Interviewer: The target is a RES family NAD+ phosphorylase from Roseobacteraceae: MEFSEGRFCGKLFRCINPIFAKKPLSGEGAKLYGGRFNPIGTEALYTSLRPETAIKEANQVGHLQPTVIVSYLADVHRVFYTRNAALLDSYSMSMATLSNHLWRSNMLAGRGVATQDFALRLIEDSYEGILVPSFTKDAGSTDVNLVLWKWNLHPSTLSVIDDDRRLEKAYGP

The starting minibinder is: DDADSIVLLWLLNNPRLGSGVVTVRVDADANPRIEGMSRIAPARYSISSLFSVPDEAELERRIERAEEAVREFLR

Predicted structure:
Amino acid sequence: MEFSEGRFCGKLFRCINPIFAKKPLSGEGAKLYGGRFNPIGTEALYTSLRPETAIKEANQVGHLQPTVIVSYLADVHRVFYTRNAALLDSYSMSMATLSNHLWRSNMLAGRGVATQDFALRLIEDSYEGILVPSFTKDAGSTDVNLVLWKWNLHPSTLSVIDDDRRLEKAYGP
Amino acid sequence: DDADSIVLLWLLNNPRLGSGVVTVRVDADANPRIEGMSRIAPARYSISSLFSVPDEAELERRIERAEEAVREFLR
Repeated sequence: MEFSEGRFCGKLFRCINPIFAKKPLSGEGAKLYGGRFNPIGTEALYTSLRPETAIKEANQVGHLQPTVIVSYLADVHRVFYTRNAALLDSYSMSMATLSNHLWRSNMLAGRGVATQDFALRLIEDSYEGILVPSFTKDAGSTDVNLVLWKWNLHPSTLSVIDDDRRLEKAYGP
Repeated sequence: DDADSIVLLWLLNNPRLGSGVVTVRVDADANPRIEGMSRIAPARYSISSLFSVPDEAELERRIERAEEAVREFLR
């Protein structure tokens, strides 16, 4: 396998409603509802490089909602790095278009969604994910997200960090 | 008593109180305890504590009790 983009190796974080946290590797939520970087029908995991960033992303949705933070150890071999402006331009994409706040309303109205079309093109080009700045209003320069379309497709790995080995207690001796 | 406790975060985006996170521990006796409120996330958190709660109904009950405690804390 040949890699023309960066490899990401490190920790990832995601805020999940506690009811769904027992399926931390499921992309069904994004598949069902769509997201900035996935049309309805395409699974995805929306993660952040820092827990603070994940909380900022979750906190835009509403007020007084329960959550847990899931931590992952990731080694993702083919990631599109949006910091490369020339590479973005080669896909006819810009940071301005990536940050468009109207993607959800366009999707619901049946209009085209440029960021979703871009994601599908990257998937066709065998990218497993996209590394992109957070576009939340509270975001600083260190707030970065990794959106994954593929995970645990060899040789890439994504595992949940289980610090206290509580999975073993719940299911066996 | 922490062996079966779960730790939940309550996301707050309130015009009066601002944005923030309330941390709640719910122990095996289903007693919620507010552990703090901050605008900055805890340094680390693992979901492994949720696997100590054997079924979804018990988890939902603990979530409901935690929410009651958070609402009272914020009054």

Designer: However plausible, the structures and binding effects here are computed, not measured.

Interviewer: Would L11V/L50M tighten or loosen the binder's grip?

Designer: Loosen it, the predictions say. Binder L11 makes backbone hydrogen bonds with target L64 and Q65. The shorter valine loses these, along with packing against A58 and T67, which may outweigh binder M50's added contacts with target P18 and A21.

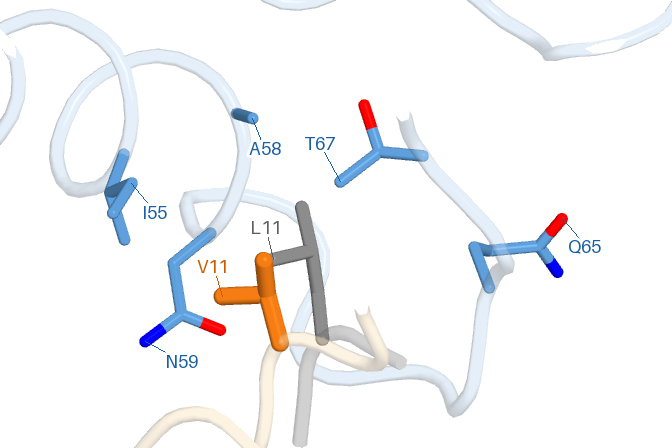
L11V, with the old side chain gray, the new one orange, and target I55, A58, N59, Q65 and T67 blue. Throughout, dashed lines are the polar contacts of just the one model drawn; some don't hold up in repeat predictions, and the text doesn't count them.

Interviewer: What is the expected outcome of S49D/I63W?

Designer: Likely far weaker binding than the start. Binder I63 nestles against target P18, I19 and P66, where tryptophan may be too large, while binder S49 grazes target R166. The variant has no reliable pose, so the cause is uncertain.

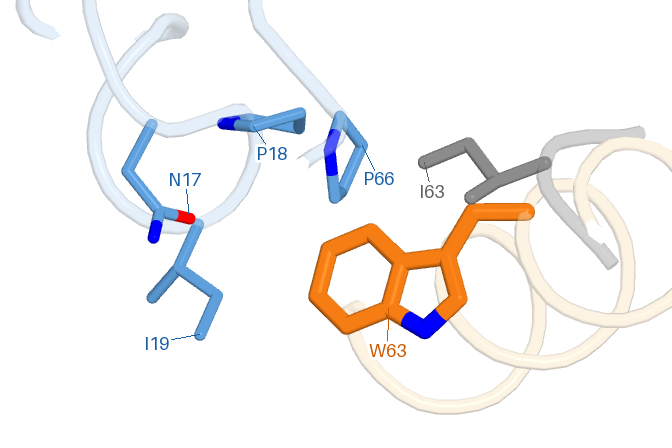
I63W with target N17, P18, I19 and P66.

Interviewer: What happens to binding with A43F/R71S?

Designer: It likely goes down. Binder F43 reaches target I69, but serine mostly gives up binder R71's packing against target L64. The binder's first strand also loses hydrogen bonds to target H63 and L64.

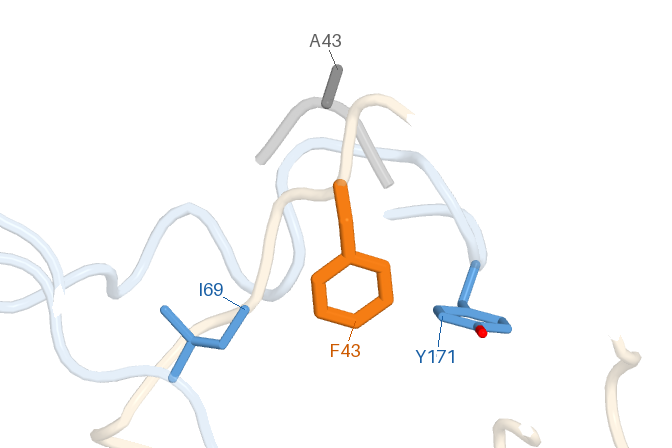
A43F with target I69 and Y171.

Interviewer: Does N13A/V70M give better affinity?

Designer: No, poorer predicted affinity. Binder N13 hydrogen-bonds to target N59 and H63, and binder V70 brushes target L64; neither replacement keeps a steady contact. Binder L11 also loses its backbone bonds, suggesting a loosened strand.

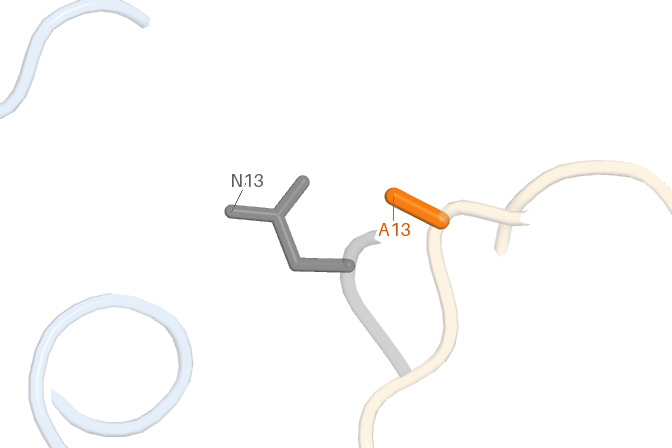
N13A, with the old binder overlaid on the new pose and no target residue near enough to draw.

Interviewer: Compared with the running best, does L8H/V53E improve binding?

Designer: No, predicted binding declines sharply, and no dependable pose emerges. Binder L8 rests on target P18, and binder V53's backbone bonds to target K22. Making both hydrophobic side chains polar may unsettle those contacts.

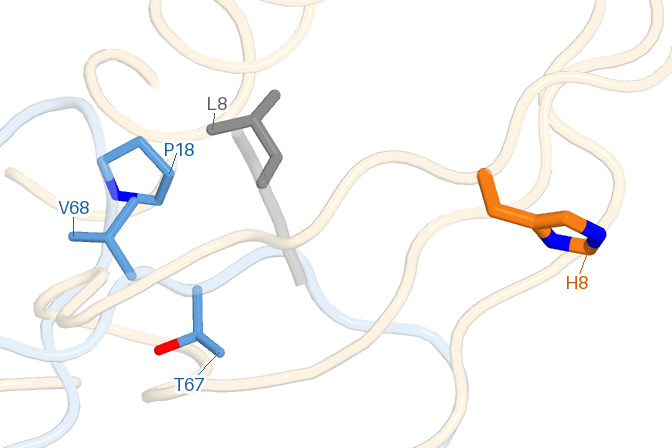
L8H, overlaid on the earlier pose, with target P18, T67 and V68.

Interviewer: Would A3P/F51R tighten or loosen the grip?

Designer: Neither, likely. Binder position 51 trades packing against target K22 and R166 for a salt bridge with D162, and binder P3 adds a backbone hydrogen bond to target R166. Gains and losses may cancel.

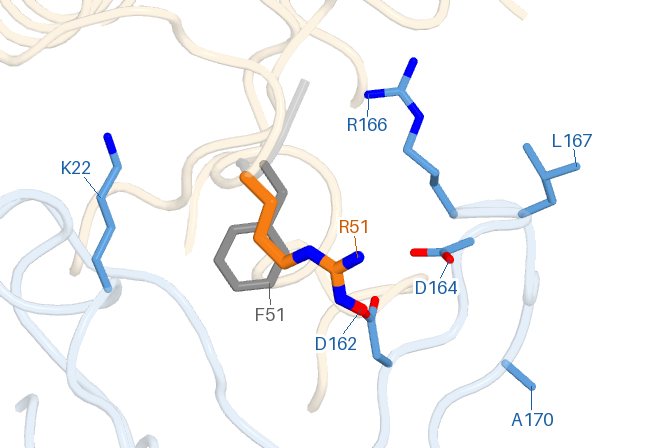
F51R with target K22, D162 and R166.

Interviewer: What outcome is expected for I47F/F51E?

Designer: Likely impaired binding. Binder F47 gains packing against target A21 and V68, but the pose shifts and binder position 51 loses contact. Glutamate, unlike arginine, may be unwelcome near the target's acidic D162.

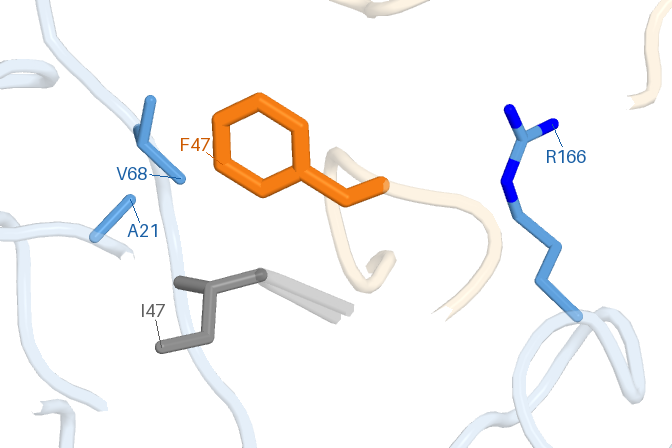
I47F with target A21, V68 and R166, the old binder overlaid on the new pose.

Interviewer: What happens to binding with A3D/W10Y?

Designer: It likely stays put. Binder Y10 keeps tryptophan's contacts with target L64 and P66, though not Q65. Binder D3 gains a salt bridge with target R166, without evident net benefit.

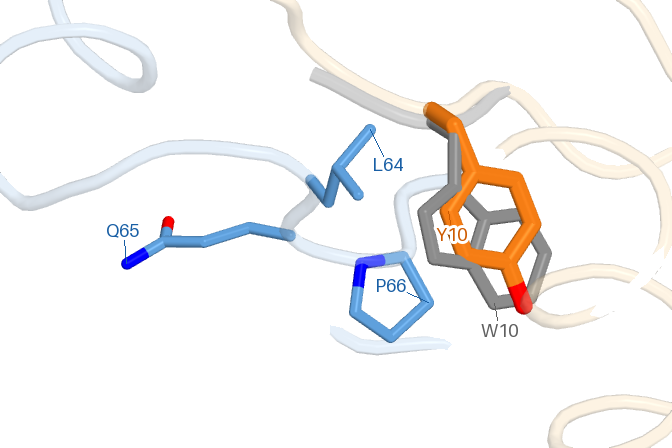
W10Y with target L64, Q65 and P66.

Interviewer: Does F51W/V70L give better affinity?

Designer: No, much poorer predicted affinity. Binder L70, like valine, only grazes target L64. Binder W51 hydrogen-bonds to target A21's backbone, but the binder shifts, perhaps to fit the larger ring, and loses bonds to target H63 and L64.

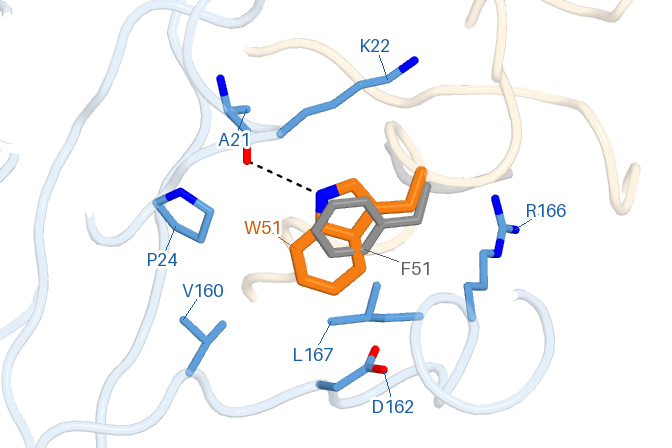
F51W with target A21, K22, D162 and R166.

Interviewer: Against the running best, still the starting design, does L12F/I40T improve binding?

Designer: Yes, predicted binding improves, making this the running best. Binder F12 keeps the backbone bond to target N59 but leaves H63, and binder T40 newly brushes target E52 and I55. Binder N13 exchanges its old bonds for backbone pairing with target G62 and packing against V61. That rearrangement may help, though neither change can be credited alone.

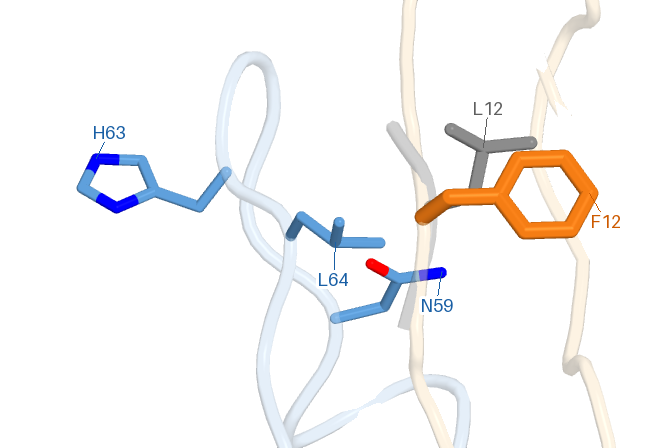
L12F with target N59, H63 and L64.

Interviewer: Would adding Y45H/E67K tighten or loosen the grip?

Designer: Likely loosen it. Binder Y45 lies against target F13, P51 and I69, a hydrophobic patch that the smaller, more polar histidine hardly reaches. Binder position 67 only skims the target either way.

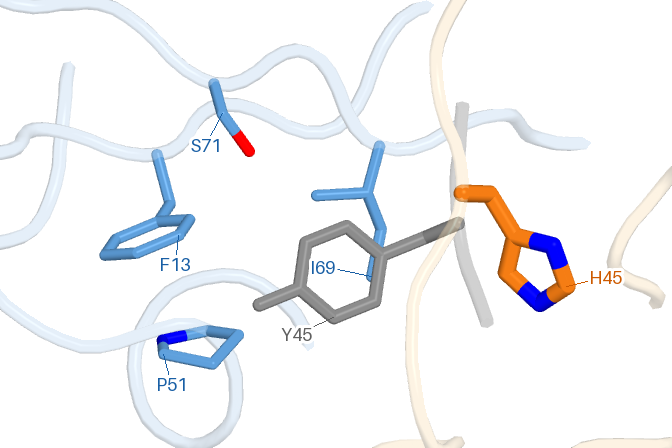
Y45H with target F13, P51, I69 and S71.

Interviewer: What is the expected outcome of W10F/I47L?

Designer: Likely comparable to the running best, so neither is carried forward here. Binder F10 retains target L64 and P66 but loses Q65, and binder L47 meets target A21, P24 and V70 just as isoleucine does.

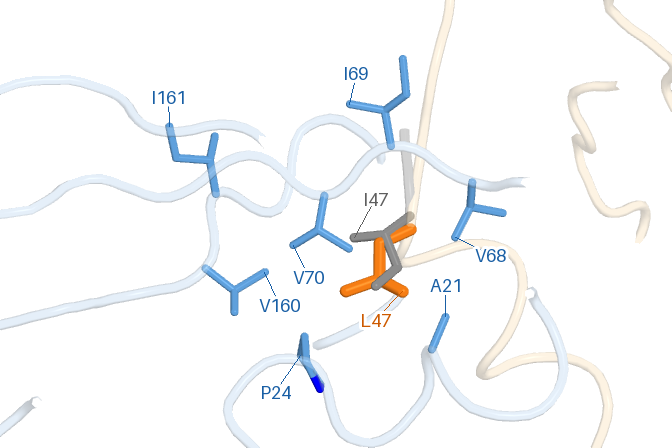
I47L with target A21, P24 and V70.

Interviewer: What happens to binding with A3D/S46D?

Designer: It likely holds level. Binder position 3 loses its backbone bond to target R166 and forms no salt bridge this time. Binder D46, like serine, only brushes target D164. Both positions seem peripheral.

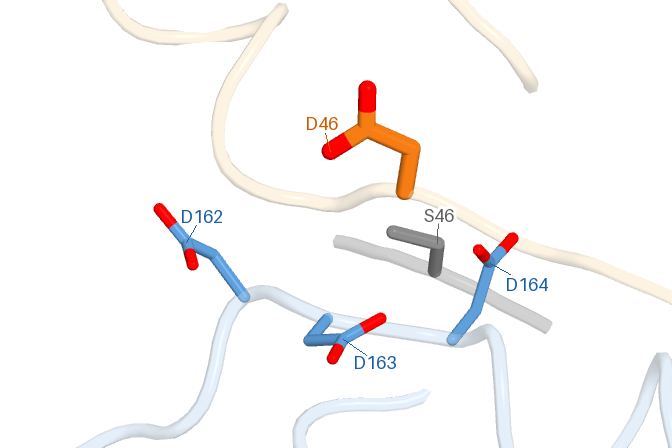
S46D with target D162, D163 and D164.

Interviewer: Does L11M/I47L give better affinity?

Designer: Yes, better predicted affinity, and both changes join the running best. Binder M11 keeps leucine's contacts with target A58, N59 and T67 and adds packing against Q65, while binder L47 keeps isoleucine's partners. Since W10F/I47L comes out level, flexible methionine is the likelier contributor, though no variant isolates it.

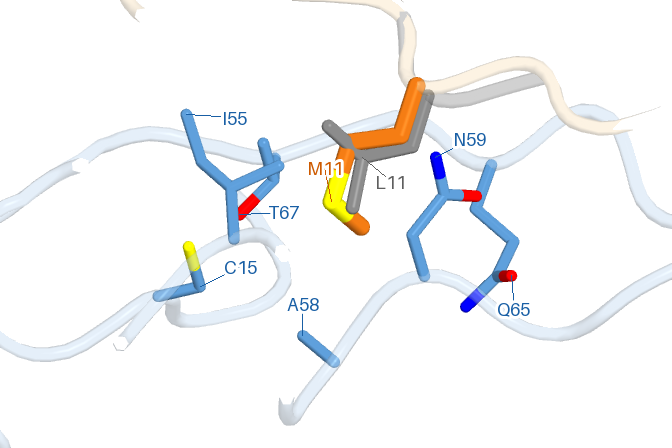
L11M with target A58, N59, Q65 and T67.

Interviewer: Compared with that running best, does W10F/M11Q improve binding?

Designer: No, predicted binding falls steeply. Binder F10 again retains target L64 and P66, so suspicion falls on glutamine. Though similar in length to methionine, it is polar, and it loses packing against target A58, N59 and Q65.

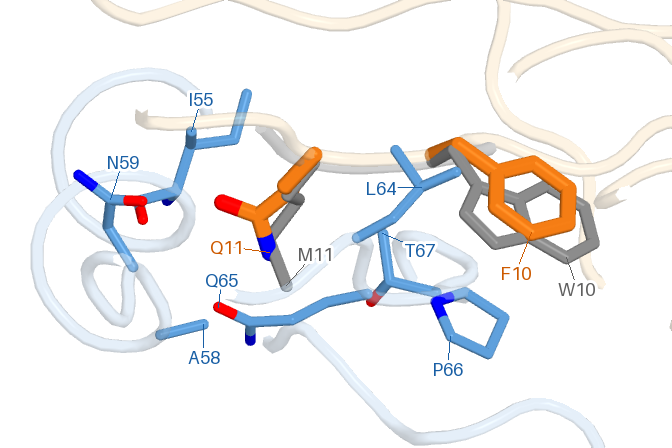
M11Q and W10F with target A58, N59, L64, Q65, P66 and T67.

Interviewer: Would N13H/S48E tighten or loosen the grip?

Designer: Likely loosen it greatly. Binder H13 loses asparagine's hold on target V61 and G62. Binder S48 fits against target R166 and L167, whereas glutamate sits near target D162, where like charges probably repel.

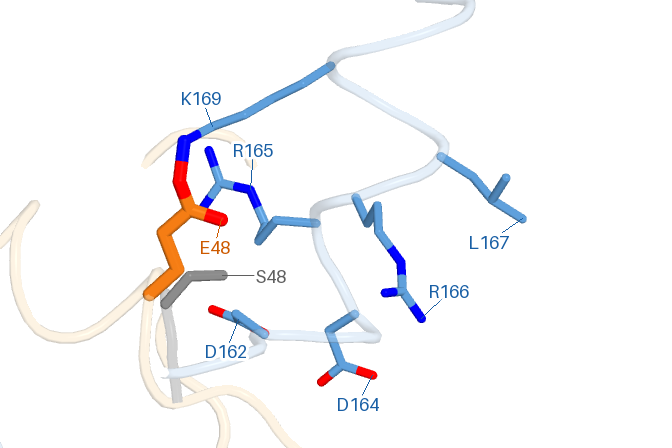
S48E with target D162, D164, R166 and L167.

Interviewer: What outcome is expected for V7F/M11F?

Designer: Likely severely impaired binding. Binder position 7 only grazes target V68 either way. Binder F11 still packs, but positions 11 to 13 lose their backbone bonds to target Q65, N59 and G62, suggesting that the rigid ring displaces the strand.

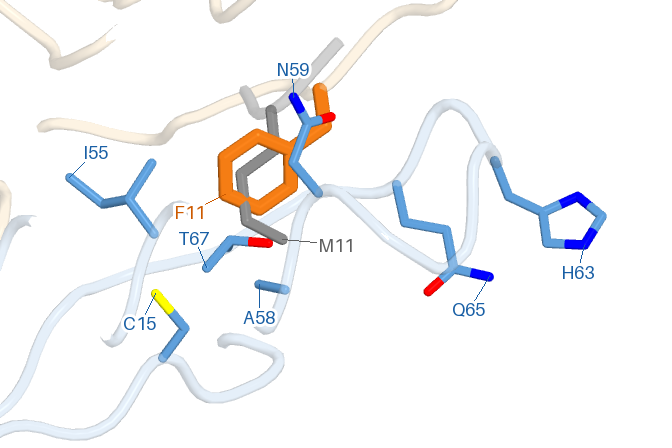
M11F with target I55, A58, N59, Q65 and T67.

Interviewer: Which design is best overall?

Designer: The one carrying L11M/L12F/I40T/I47L, predicted to bind far better than the start: DDADSIVLLWMFNNPRLGSGVVTVRVDADANPRIEGMSRTAPARYSLSSLFSVPDEAELERRIERAEEAVREFLR

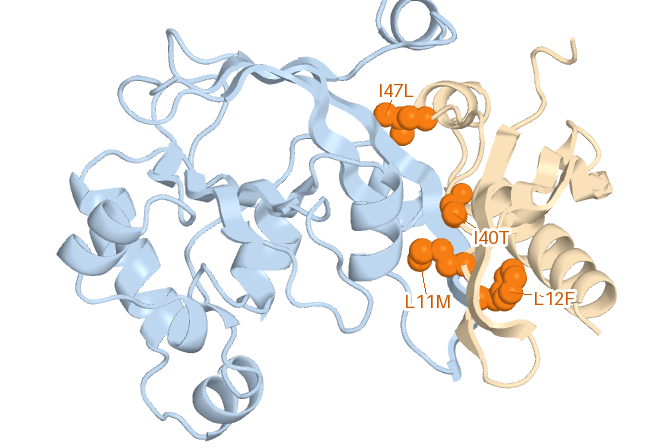
The final complex, with the target pale blue, the binder pale orange, and side chains that differ from the start as orange spheres.

Interviewer: What does this target want from a binder?

Designer: The predictions favor a binder strand, residues 8 to 13, whose backbone bonds to target T67, Q65, N59 and G62. Because changes come in pairs, side-chain preferences are inferences. Binder position 11 suits methionine or leucine over valine, glutamine or phenylalanine. Position 10 accepts any of the aromatic rings tried, and 13 favors asparagine.

Around that strand, the predictions favor hydrophobic packing: binder L8 and I63 against target P18, binder Y45 against target F13 and I69, and leucine or isoleucine at binder 47 against target A21, P24 and V70. Binder R71's long side chain covers target L64. Binder position 48 seems best kept small, and 51 suits phenylalanine or possibly arginine.

They disfavor glutamate near target D162, tryptophan at binder 51 or 63, and extra contacts gained at the expense of the strand's backbone pairing.